# Side-chain replacements in a minibinder against a sigma-70 region 4 protein

The target was an RNA polymerase sigma-70 region 4 domain-containing protein.

Target sequence: MTAKEYLSQLLNLERLIEAKRLECERLDTMSKKVSSTLSECKVEASHDNDKNAVIIIHMIDLKKDISEQMKVYAELQAKISKEIDDVEDIRYRSLLIMRYINGLKFGDIADKMNYGTRWVLILHREALKEFDRLHGERYCA

Starting binder sequence: MSEPEIIQAILDALVPATEALKKARKAVKSNPGLSPDEKKEIVRKFDRLLDIVDDELDKLSDQ

Computed backbone of the complex, before any changes:
């Protein structure tokens, strides 16, 4: 596993949690739409209640899963944040925080650091080499 | 063309594309002829394009 792959686990987990949150919002909208139909029609109320219950059960399961993933994320972020703090070069450390903790795009990191985007990409590669030098034994397969 | 030369050629296309998209996003944000809702919608479209370019930059960022 490369340093980039290891650090990207935090970004990937954040994206997964957000995808699950969006699915939960979709199910909430579906549940409200079903309830409105039951109020207006009064036909098949028992059958539509079964559909609404299935939606609510799925939402409960998603919320439990989101909670578990948030705990995993918090633990991984704390570990990775500590490991990034070991990087002595302030440019490398700042870049790794912006990229992997704050989730910024390279173009936006360039603006924040007052660098060109190409220079940020070079600096990122050097920051990954230093991170791997310090911590590579912990995640190298 | 060697693999490092191909990577460099792709970067030579992606970096200017990033700058062009950022410039367009900034122009939308500062356009007084657009409503706040129109700005938000157009900025979101540019942010999606910037995400696509960023994903390609990331693939090349450590070779």
């Amino acid at each position: 596993m490369t340093a980039k792959e290891y650090l990207s686990q935090l970004l990937n987990l954040e994206r997964l949690i957000e995808a699950k949150r969006l699915e939960c919002e979709r199910l909430d909208t579906m549940s409200k739409k079903v309830s409105s139909t039951l109020s207006e029609c009064k036909v098949e109320a028992s059958h539509d209640n079964d559909k609404n219950a299935v939606i609510i059960i799925h939402m409960i399961d998603l919320k439990k899963d989101i909670s578990e993933q948030m705990k995993v994320y918090a633990e991984l972020q704390a570990k990775i944040s500590k490991e990034i703090d070991d990087v002595e070069d302030i440019r490398y450390r700042s870049l790794l925080i912006m990229r992997y903790i704050n989730g910024l795009k390279f173009g936006d990191i360039a603006d924040k650091m007052n660098y060109g985007t190409r220079w940020v990409l070079i600096l990122h590669r050097e920051a990954l080499k230093e991170f791997d030098r310090l911590h590579g034994e912990r995640y190298c397969a | 063309m060697s693999e490092p030369e191909i990577i460099q050629a792709i970067l030579d296309a992606l970096v200017p594309a990033t700058e062009a998209l950022k410039k367009a996003r900034k122009a939308v944000k500062s356009n007084p002829g657009l409503s706040p809702d129109e700005k938000k919608e157009i900025v979101r479209k540019f942010d999606r394009l910037l995400d696509i370019v960023d994903d390609e930059l990331d693939k090349l960022s450590d070779q």

All structures and binding effects were computed rather than measured.

## 1. D12Q/K22W/D58E/K59W

In the binder's first helix, Asp12 formed a salt bridge with target Arg118, while Lys22 contacted target Gly107 and Asp111. In its second helix, Asp58 engaged target Lys4 and Arg99, and Lys59 grazed that lysine. Together, the replacements were predicted to be harmful. No reliable binding arrangement emerged, so the cause remained unclear.

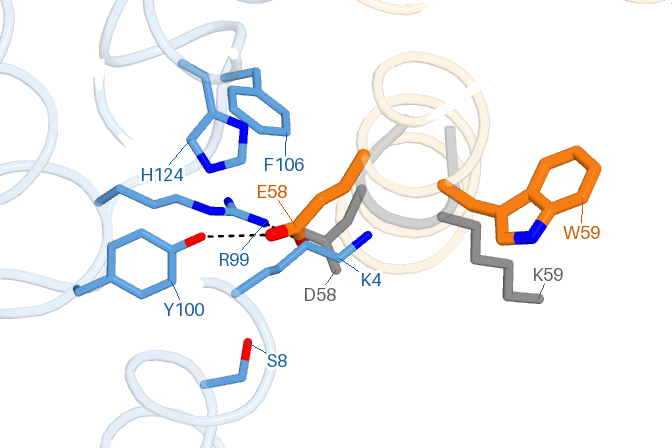
D58E and K59W, with old side chains in gray, new ones in orange, and target residues including Lys4, Arg99 and Phe106 in blue. These views use one predicted model apiece and draw its polar contacts as dashes; the text follows the consensus of the predictions, so the two can differ.

## 2. K59N

This variant changed only binder Lys59, which lay at the fringe of target Lys4. Predicted affinity rose sharply, and K59N entered the baseline. Asn59 hardly touched the target either, but binder Asp58 gained packing against target Phe106 as binder Ser61 lost it. Removing a positive charge near the target lysine may have eased repulsion.

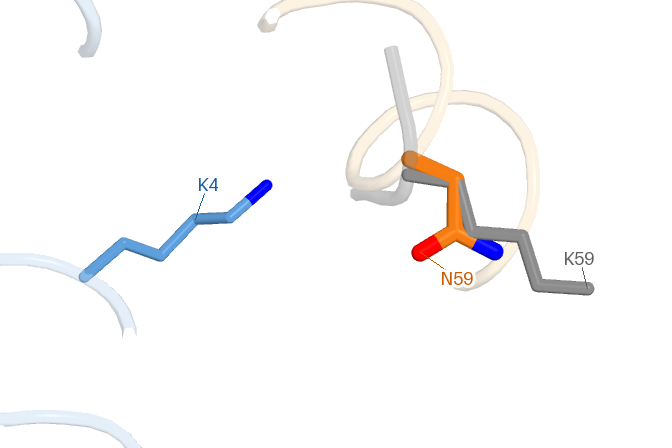
K59N beside target Lys4.

## 3. D54E

Asp54, in the binder's second helix, paired with target Arg99, packed against target Lys105 and hydrogen-bonded to the backbone of target Phe106. Lengthening it was predicted to be very harmful. Glu54 bonded to the target backbone at Phe106 and Gly107, but ceded the arginine to binder Asp55, and binder Val15 lost its packing on target Thr117. The extra methylene probably shifted a closely fitted interface.

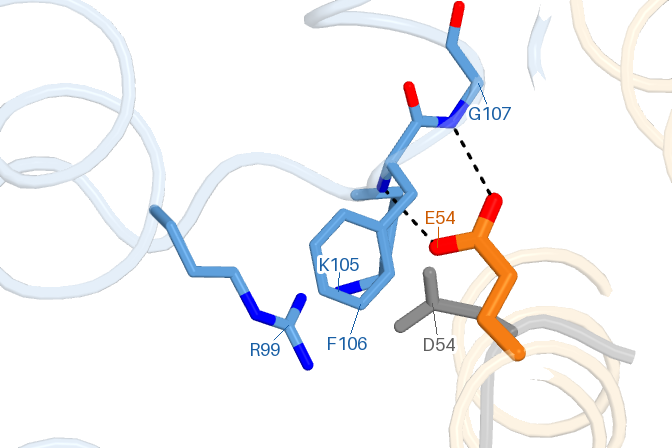
D54E with target Arg99, Lys105, Phe106 and Gly107.

## 4. E19D/D47R

Binder Glu19, in the first helix, hydrogen-bonded to target Thr117 and lay near the like-charged target Asp111. Binder Asp47, in the second, brushed target Lys105. Predicted affinity fell. Both new residues made only marginal contact, and binder Arg25 lost its salt bridge to target Asp108. The lost polar contacts may have mattered, but neither replacement could be blamed individually.

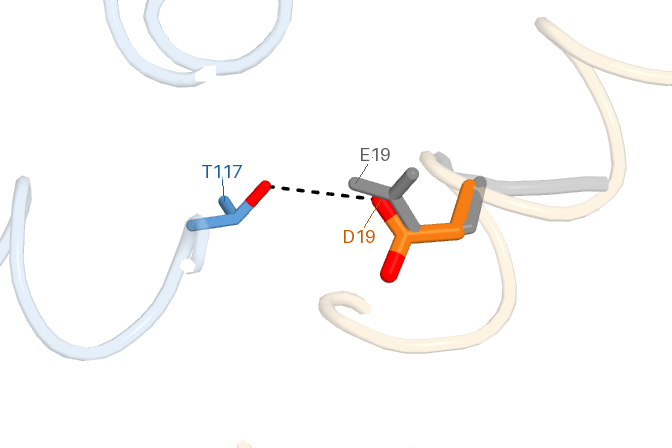
E19D beside target Thr117.

## 5. D58E

Binder Asp58 formed salt bridges with target Lys4 and Arg99, hydrogen-bonded to that lysine through its own backbone, and packed against it and target Phe106. The replacement brought a steep fall in predicted affinity. Glu58 kept the arginine and reached target Tyr100 and His124, but lost its salt bridge and hydrogen bond to the lysine. The shorter aspartate apparently fitted better between the positive charges.

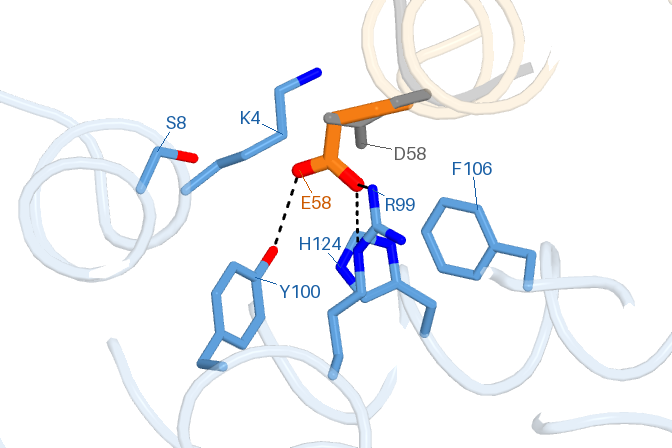
D58E among target Lys4, Arg99, Tyr100, Phe106 and His124.

## 6. S61L

Near the end of the binder's second helix, Ser61 only skimmed target Leu121 and Arg125. Leucine was predicted to be harmless, with no clear gain, so the baseline stayed. Leu61 packed against target Phe106, a natural partner for a hydrophobic side chain, but that contact alone seemed to add little.

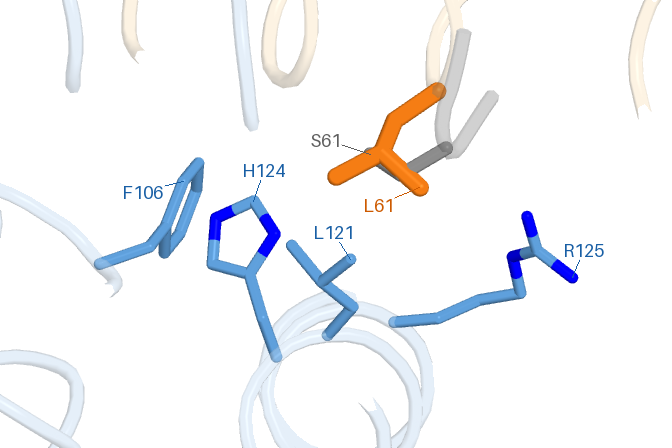
S61L with target Phe106, Leu121, His124 and Arg125.

## 7. K22V/K26R

Binder Lys22 packed against target Gly107, bonded to its backbone and paired with target Asp111. One helical turn along, binder Lys26 had no lasting contact. The pair was predicted to be helpful and joined the baseline.

Val22 packed against target Gly107 and Asp111, while Arg26 took over the salt bridge. Binder Glu19 also gained contacts with target Thr117, and binder Leu57 with target Phe106. Dividing packing and charge pairing between positions may have suited this patch.

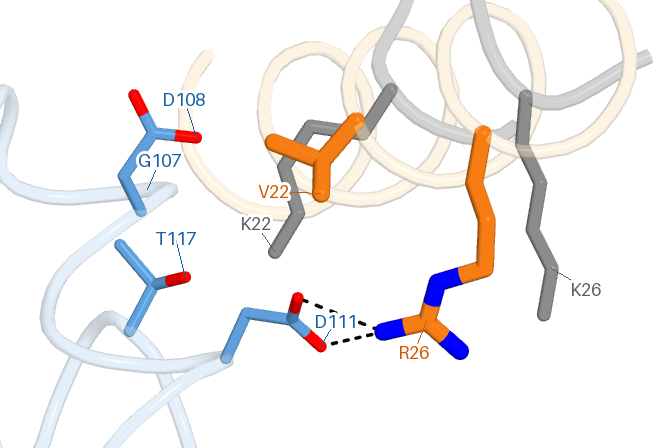
K22V and K26R with target Gly107, Asp108, Asp111 and Thr117.

## 8. L11V/L50Y

Leu11, in the binder's first helix, lightly touched target Arg118 and Leu121, while Leu50, in its second, rested against target Lys105. This variant lowered predicted affinity. Val11 remained peripheral, and Tyr50 added hydrogen bonds to target Asp108. However, binder Arg25 lost its salt bridge to that aspartate, and binder Glu19 its bond to the backbone of target Thr117. The new contacts may have displaced more useful ones.

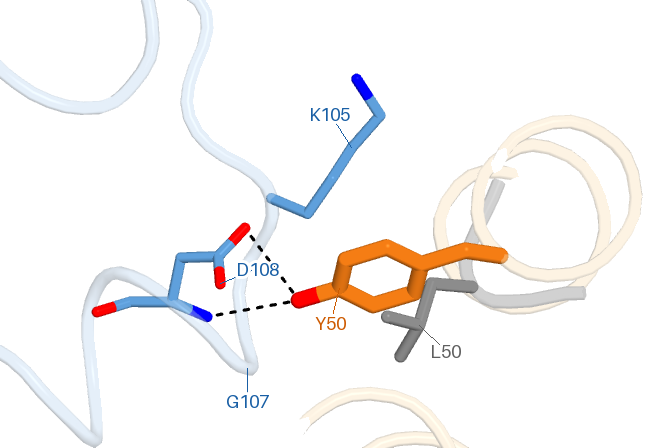
L50Y with target Lys105, Gly107 and Asp108.

## 9. P16V/E19D/D51G/S61L

In the binder's first helix, Pro16 had no stable target contact, and Glu19 packed against and hydrogen-bonded to target Thr117. In its second, Asp51 paired with target Lys105, and Ser61 lay against target Leu121. Predicted affinity rose, and all four replacements were carried forward.

Asp19 kept the hydrogen bonds, Leu61 packed against target Lys4 and Phe106, Gly51 gave up the salt bridge, and Val16 stayed off the interface. Binder Val15, Thr18 and Arg25 gained contacts with target Arg118, Thr117 and Asp111, respectively. Removing a proline may have let the first helix settle closer, although no single replacement could be credited.

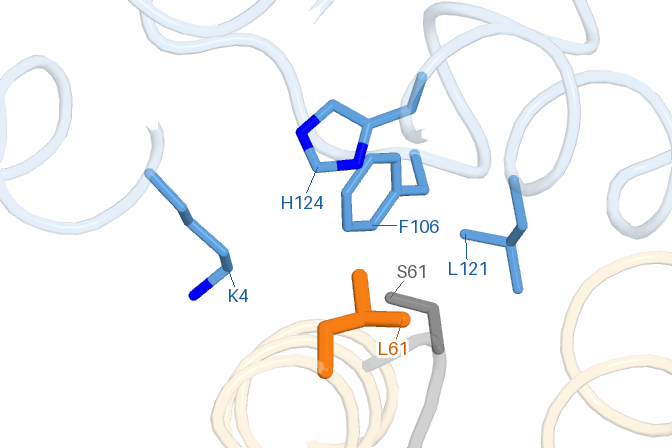
S61L with target Lys4, Phe106, Leu121 and His124.

## 10. D19G/D62E

Binder Asp19 hydrogen-bonded to the side chain and backbone of target Thr117, and binder Asp62, ending the second helix, paired with target Lys4. The combination was predicted to be harmful. Glu62 kept its salt bridge and added packing, whereas Gly19 scarcely reached the threonine. Losing those hydrogen bonds was the likelier cause.

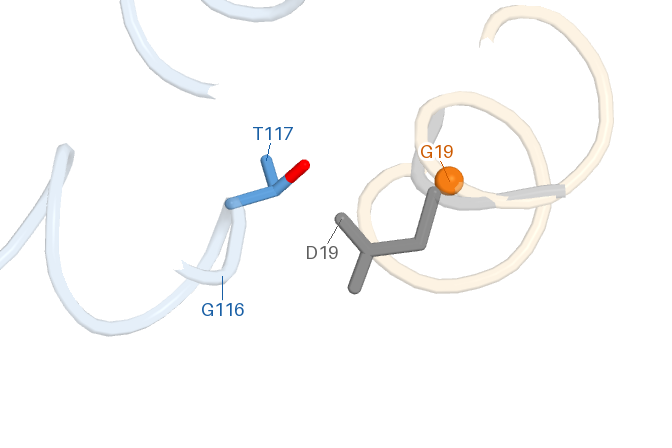
D19G beside target Gly116 and Thr117.

## 11. G51D/D54Y/D58W/L61W

Along the binder's second helix, Gly51 grazed target Lys105, Asp54 and Asp58 shared target Arg99, and Leu61 packed against target Lys4 and Phe106. Predicted affinity fell drastically, and the variant could not be placed on the target with confidence. Bulky aromatic rings probably crowded this surface while removing the carboxylates that matched its positive charges.

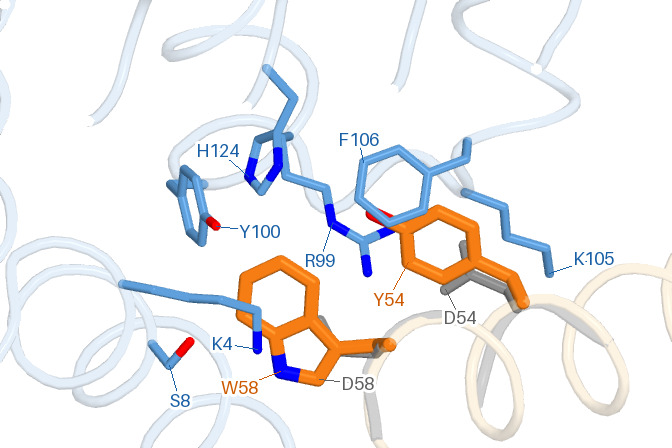
D58W and D54Y laid onto the baseline's pose, near target Lys4, Arg99, Lys105 and Phe106.

## 12. R26Y/D47W

Binder Arg26 formed a salt bridge with target Asp111 and a hydrogen bond with target Asn114, while binder Asp47 sat near the like-charged target Asp108. These replacements were predicted to be severely harmful. No dependable complex was modelled. Any relief of repulsion was perhaps outweighed by the loss of the arginine or the bulk of the tryptophan.

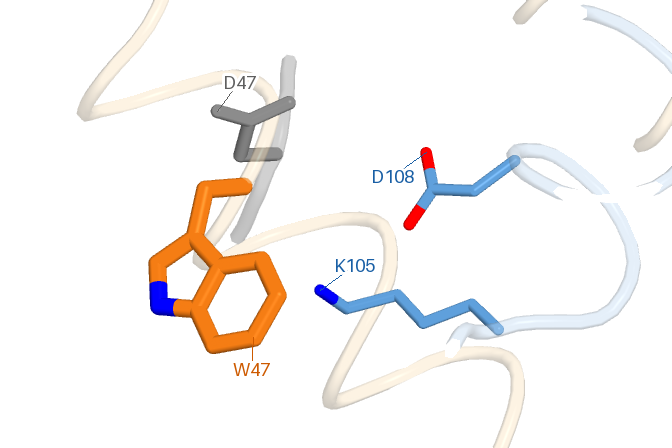
D47W overlaid on the baseline's pose, with target Lys105 and Asp108.

## 13. D19N

Binder Asp19, the hydrogen-bonding partner of target Thr117, became its neutral counterpart, asparagine. Predicted affinity fell. Asn19 made the same hydrogen bonds, so the contacts did not explain the result. One possibility was charge: the threonine sat at the start of a target helix, where exposed backbone amides often favor a carboxylate.

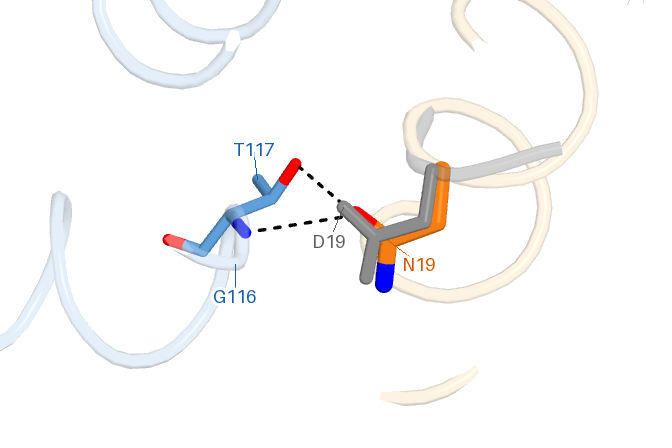
D19N beside target Gly116 and Thr117.

## 14. Q8H/D19N/V22G/L57M

On the binder's first helix, Gln8 brushed target Arg118, Asp19 bonded to target Thr117, and Val22 covered target Gly107 and Asp111. On its second, Leu57 met target Phe106. The set was predicted to be harmful.

His8 and Met57 behaved much like their predecessors, but Asn19 lost the bond to the target backbone and Gly22 made no sustained contact. D19N had already been unfavorable alone, and glycine may also have cost packing and helix stability.

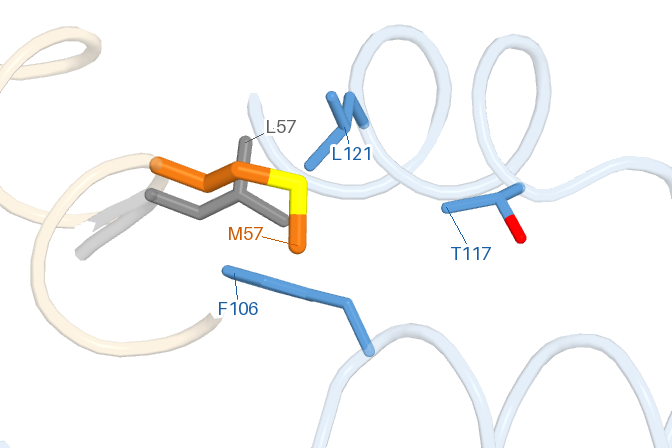
L57M with target Phe106, Thr117 and Leu121.

## 15. M1P/V15I/V16A/L57M

Binder Met1, in the terminal loop, and binder Val16 had no persistent target contacts. Binder Val15 packed against target Thr117 and Arg118, and binder Leu57 against target Phe106. Predicted affinity held about level, and the baseline was retained. Ile15 additionally reached target Leu121, and Met57 reached target Thr117. These positions seemed to tolerate similar hydrophobic side chains.

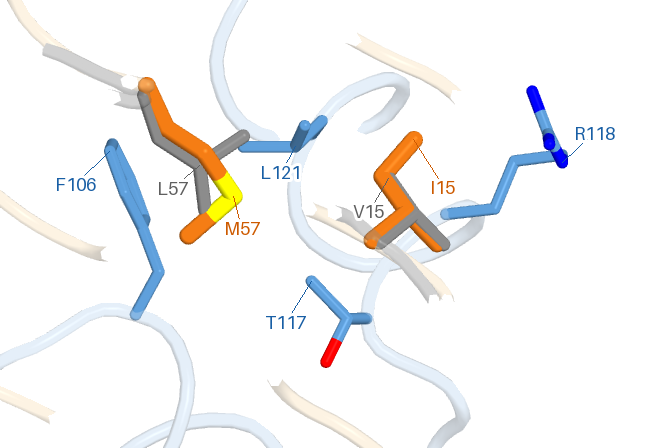
V15I and L57M with target Phe106, Thr117, Arg118 and Leu121.

## 16. L11Q/G51Q

Binder Leu11 and Gly51 made only glancing contact with target Leu121 and Lys105, respectively. The glutamines were predicted to be harmless but were not carried forward. Each packed against the same target neighbor, and binder Leu50 regained packing on the lysine. Such contacts at the rim probably contributed little.

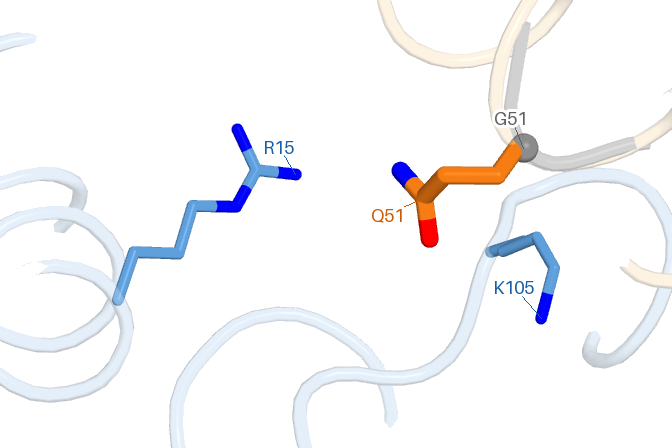
G51Q with target Arg15 and Lys105.

## 17. L50P

Leu50, within the binder's second helix, had only slight contact with target Lys105. With proline there, predicted affinity fell steeply, and no trustworthy binding mode was found. Proline lacks the amide hydrogen needed for helical hydrogen bonding, so it likely distorted the helix carrying binder Asp54 and Asp58.

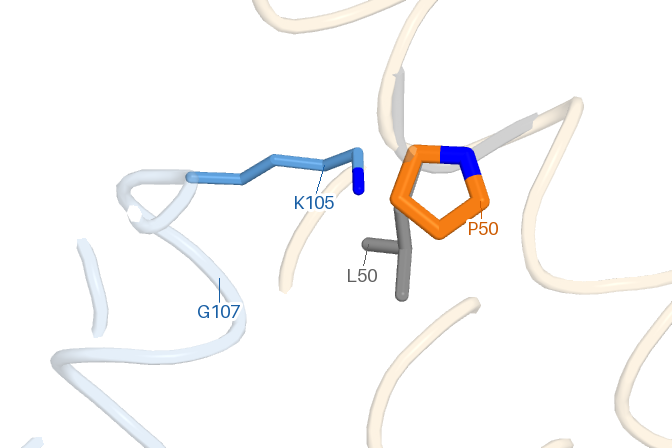
L50P laid onto the baseline's pose, near target Lys105 and Gly107.

## 18. R25E/D62P

Arg25, in the binder's first helix, bridged target Asp108 and Asp111, and binder Asp62 paired with target Lys4. The variant was predicted to be highly harmful, and its position on the target was uncertain. Glu25 would have faced an acidic patch with a like charge, and Pro62 could not form a salt bridge. Either change may have contributed.

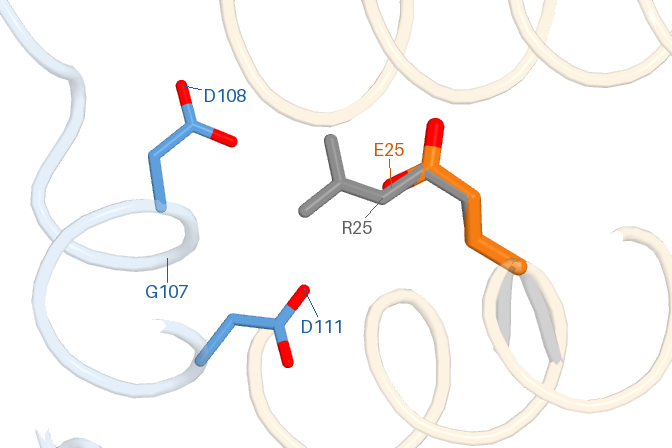
R25E overlaid on the baseline's pose, with target Gly107, Asp108 and Asp111.

## The final design and what the target favored

The best design was variant 9, carrying P16V/E19D/K22V/K26R/D51G/K59N/S61L. Its predicted affinity was far above that of the starting binder, and its interface was modelled with confidence.

Final binder sequence: MSEPEIIQAILDALVVATDALVKARRAVKSNPGLSPDEKKEIVRKFDRLLGIVDDELDNLLDQ

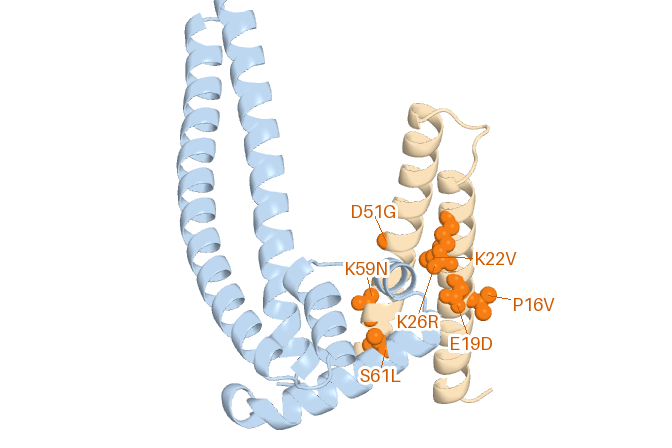
The whole final complex, with the target in pale blue, the binder in pale orange and side chains that differ from the start as orange spheres.

On the binder's second helix, the predictions favored acidic side chains at positions 54, 58 and 62, facing target Arg99 and Lys4. Length mattered at 54 and 58, where aspartate far outperformed glutamate. Hydrophobic residues at 57 and 61 covered target Phe106, and neutral asparagine was strongly preferred to lysine at 59.

On the binder's first helix, the predictions favored a carboxylate at 19 for target Thr117, and valine at 22 together with arginines at 25 and 26 for the acidic patch around target Asp108 and Asp111. Binder Asp12, Val15 and Thr18 completed the contact around target Thr117 and Arg118.

The predictions argued against proline within the second helix, and against combinations that put large aromatics or a reversed charge in place of salt-bridging residues. Extra contacts alone were often unrewarded: the favored designs kept their helices intact and matched the target's charges with side chains of suitable length.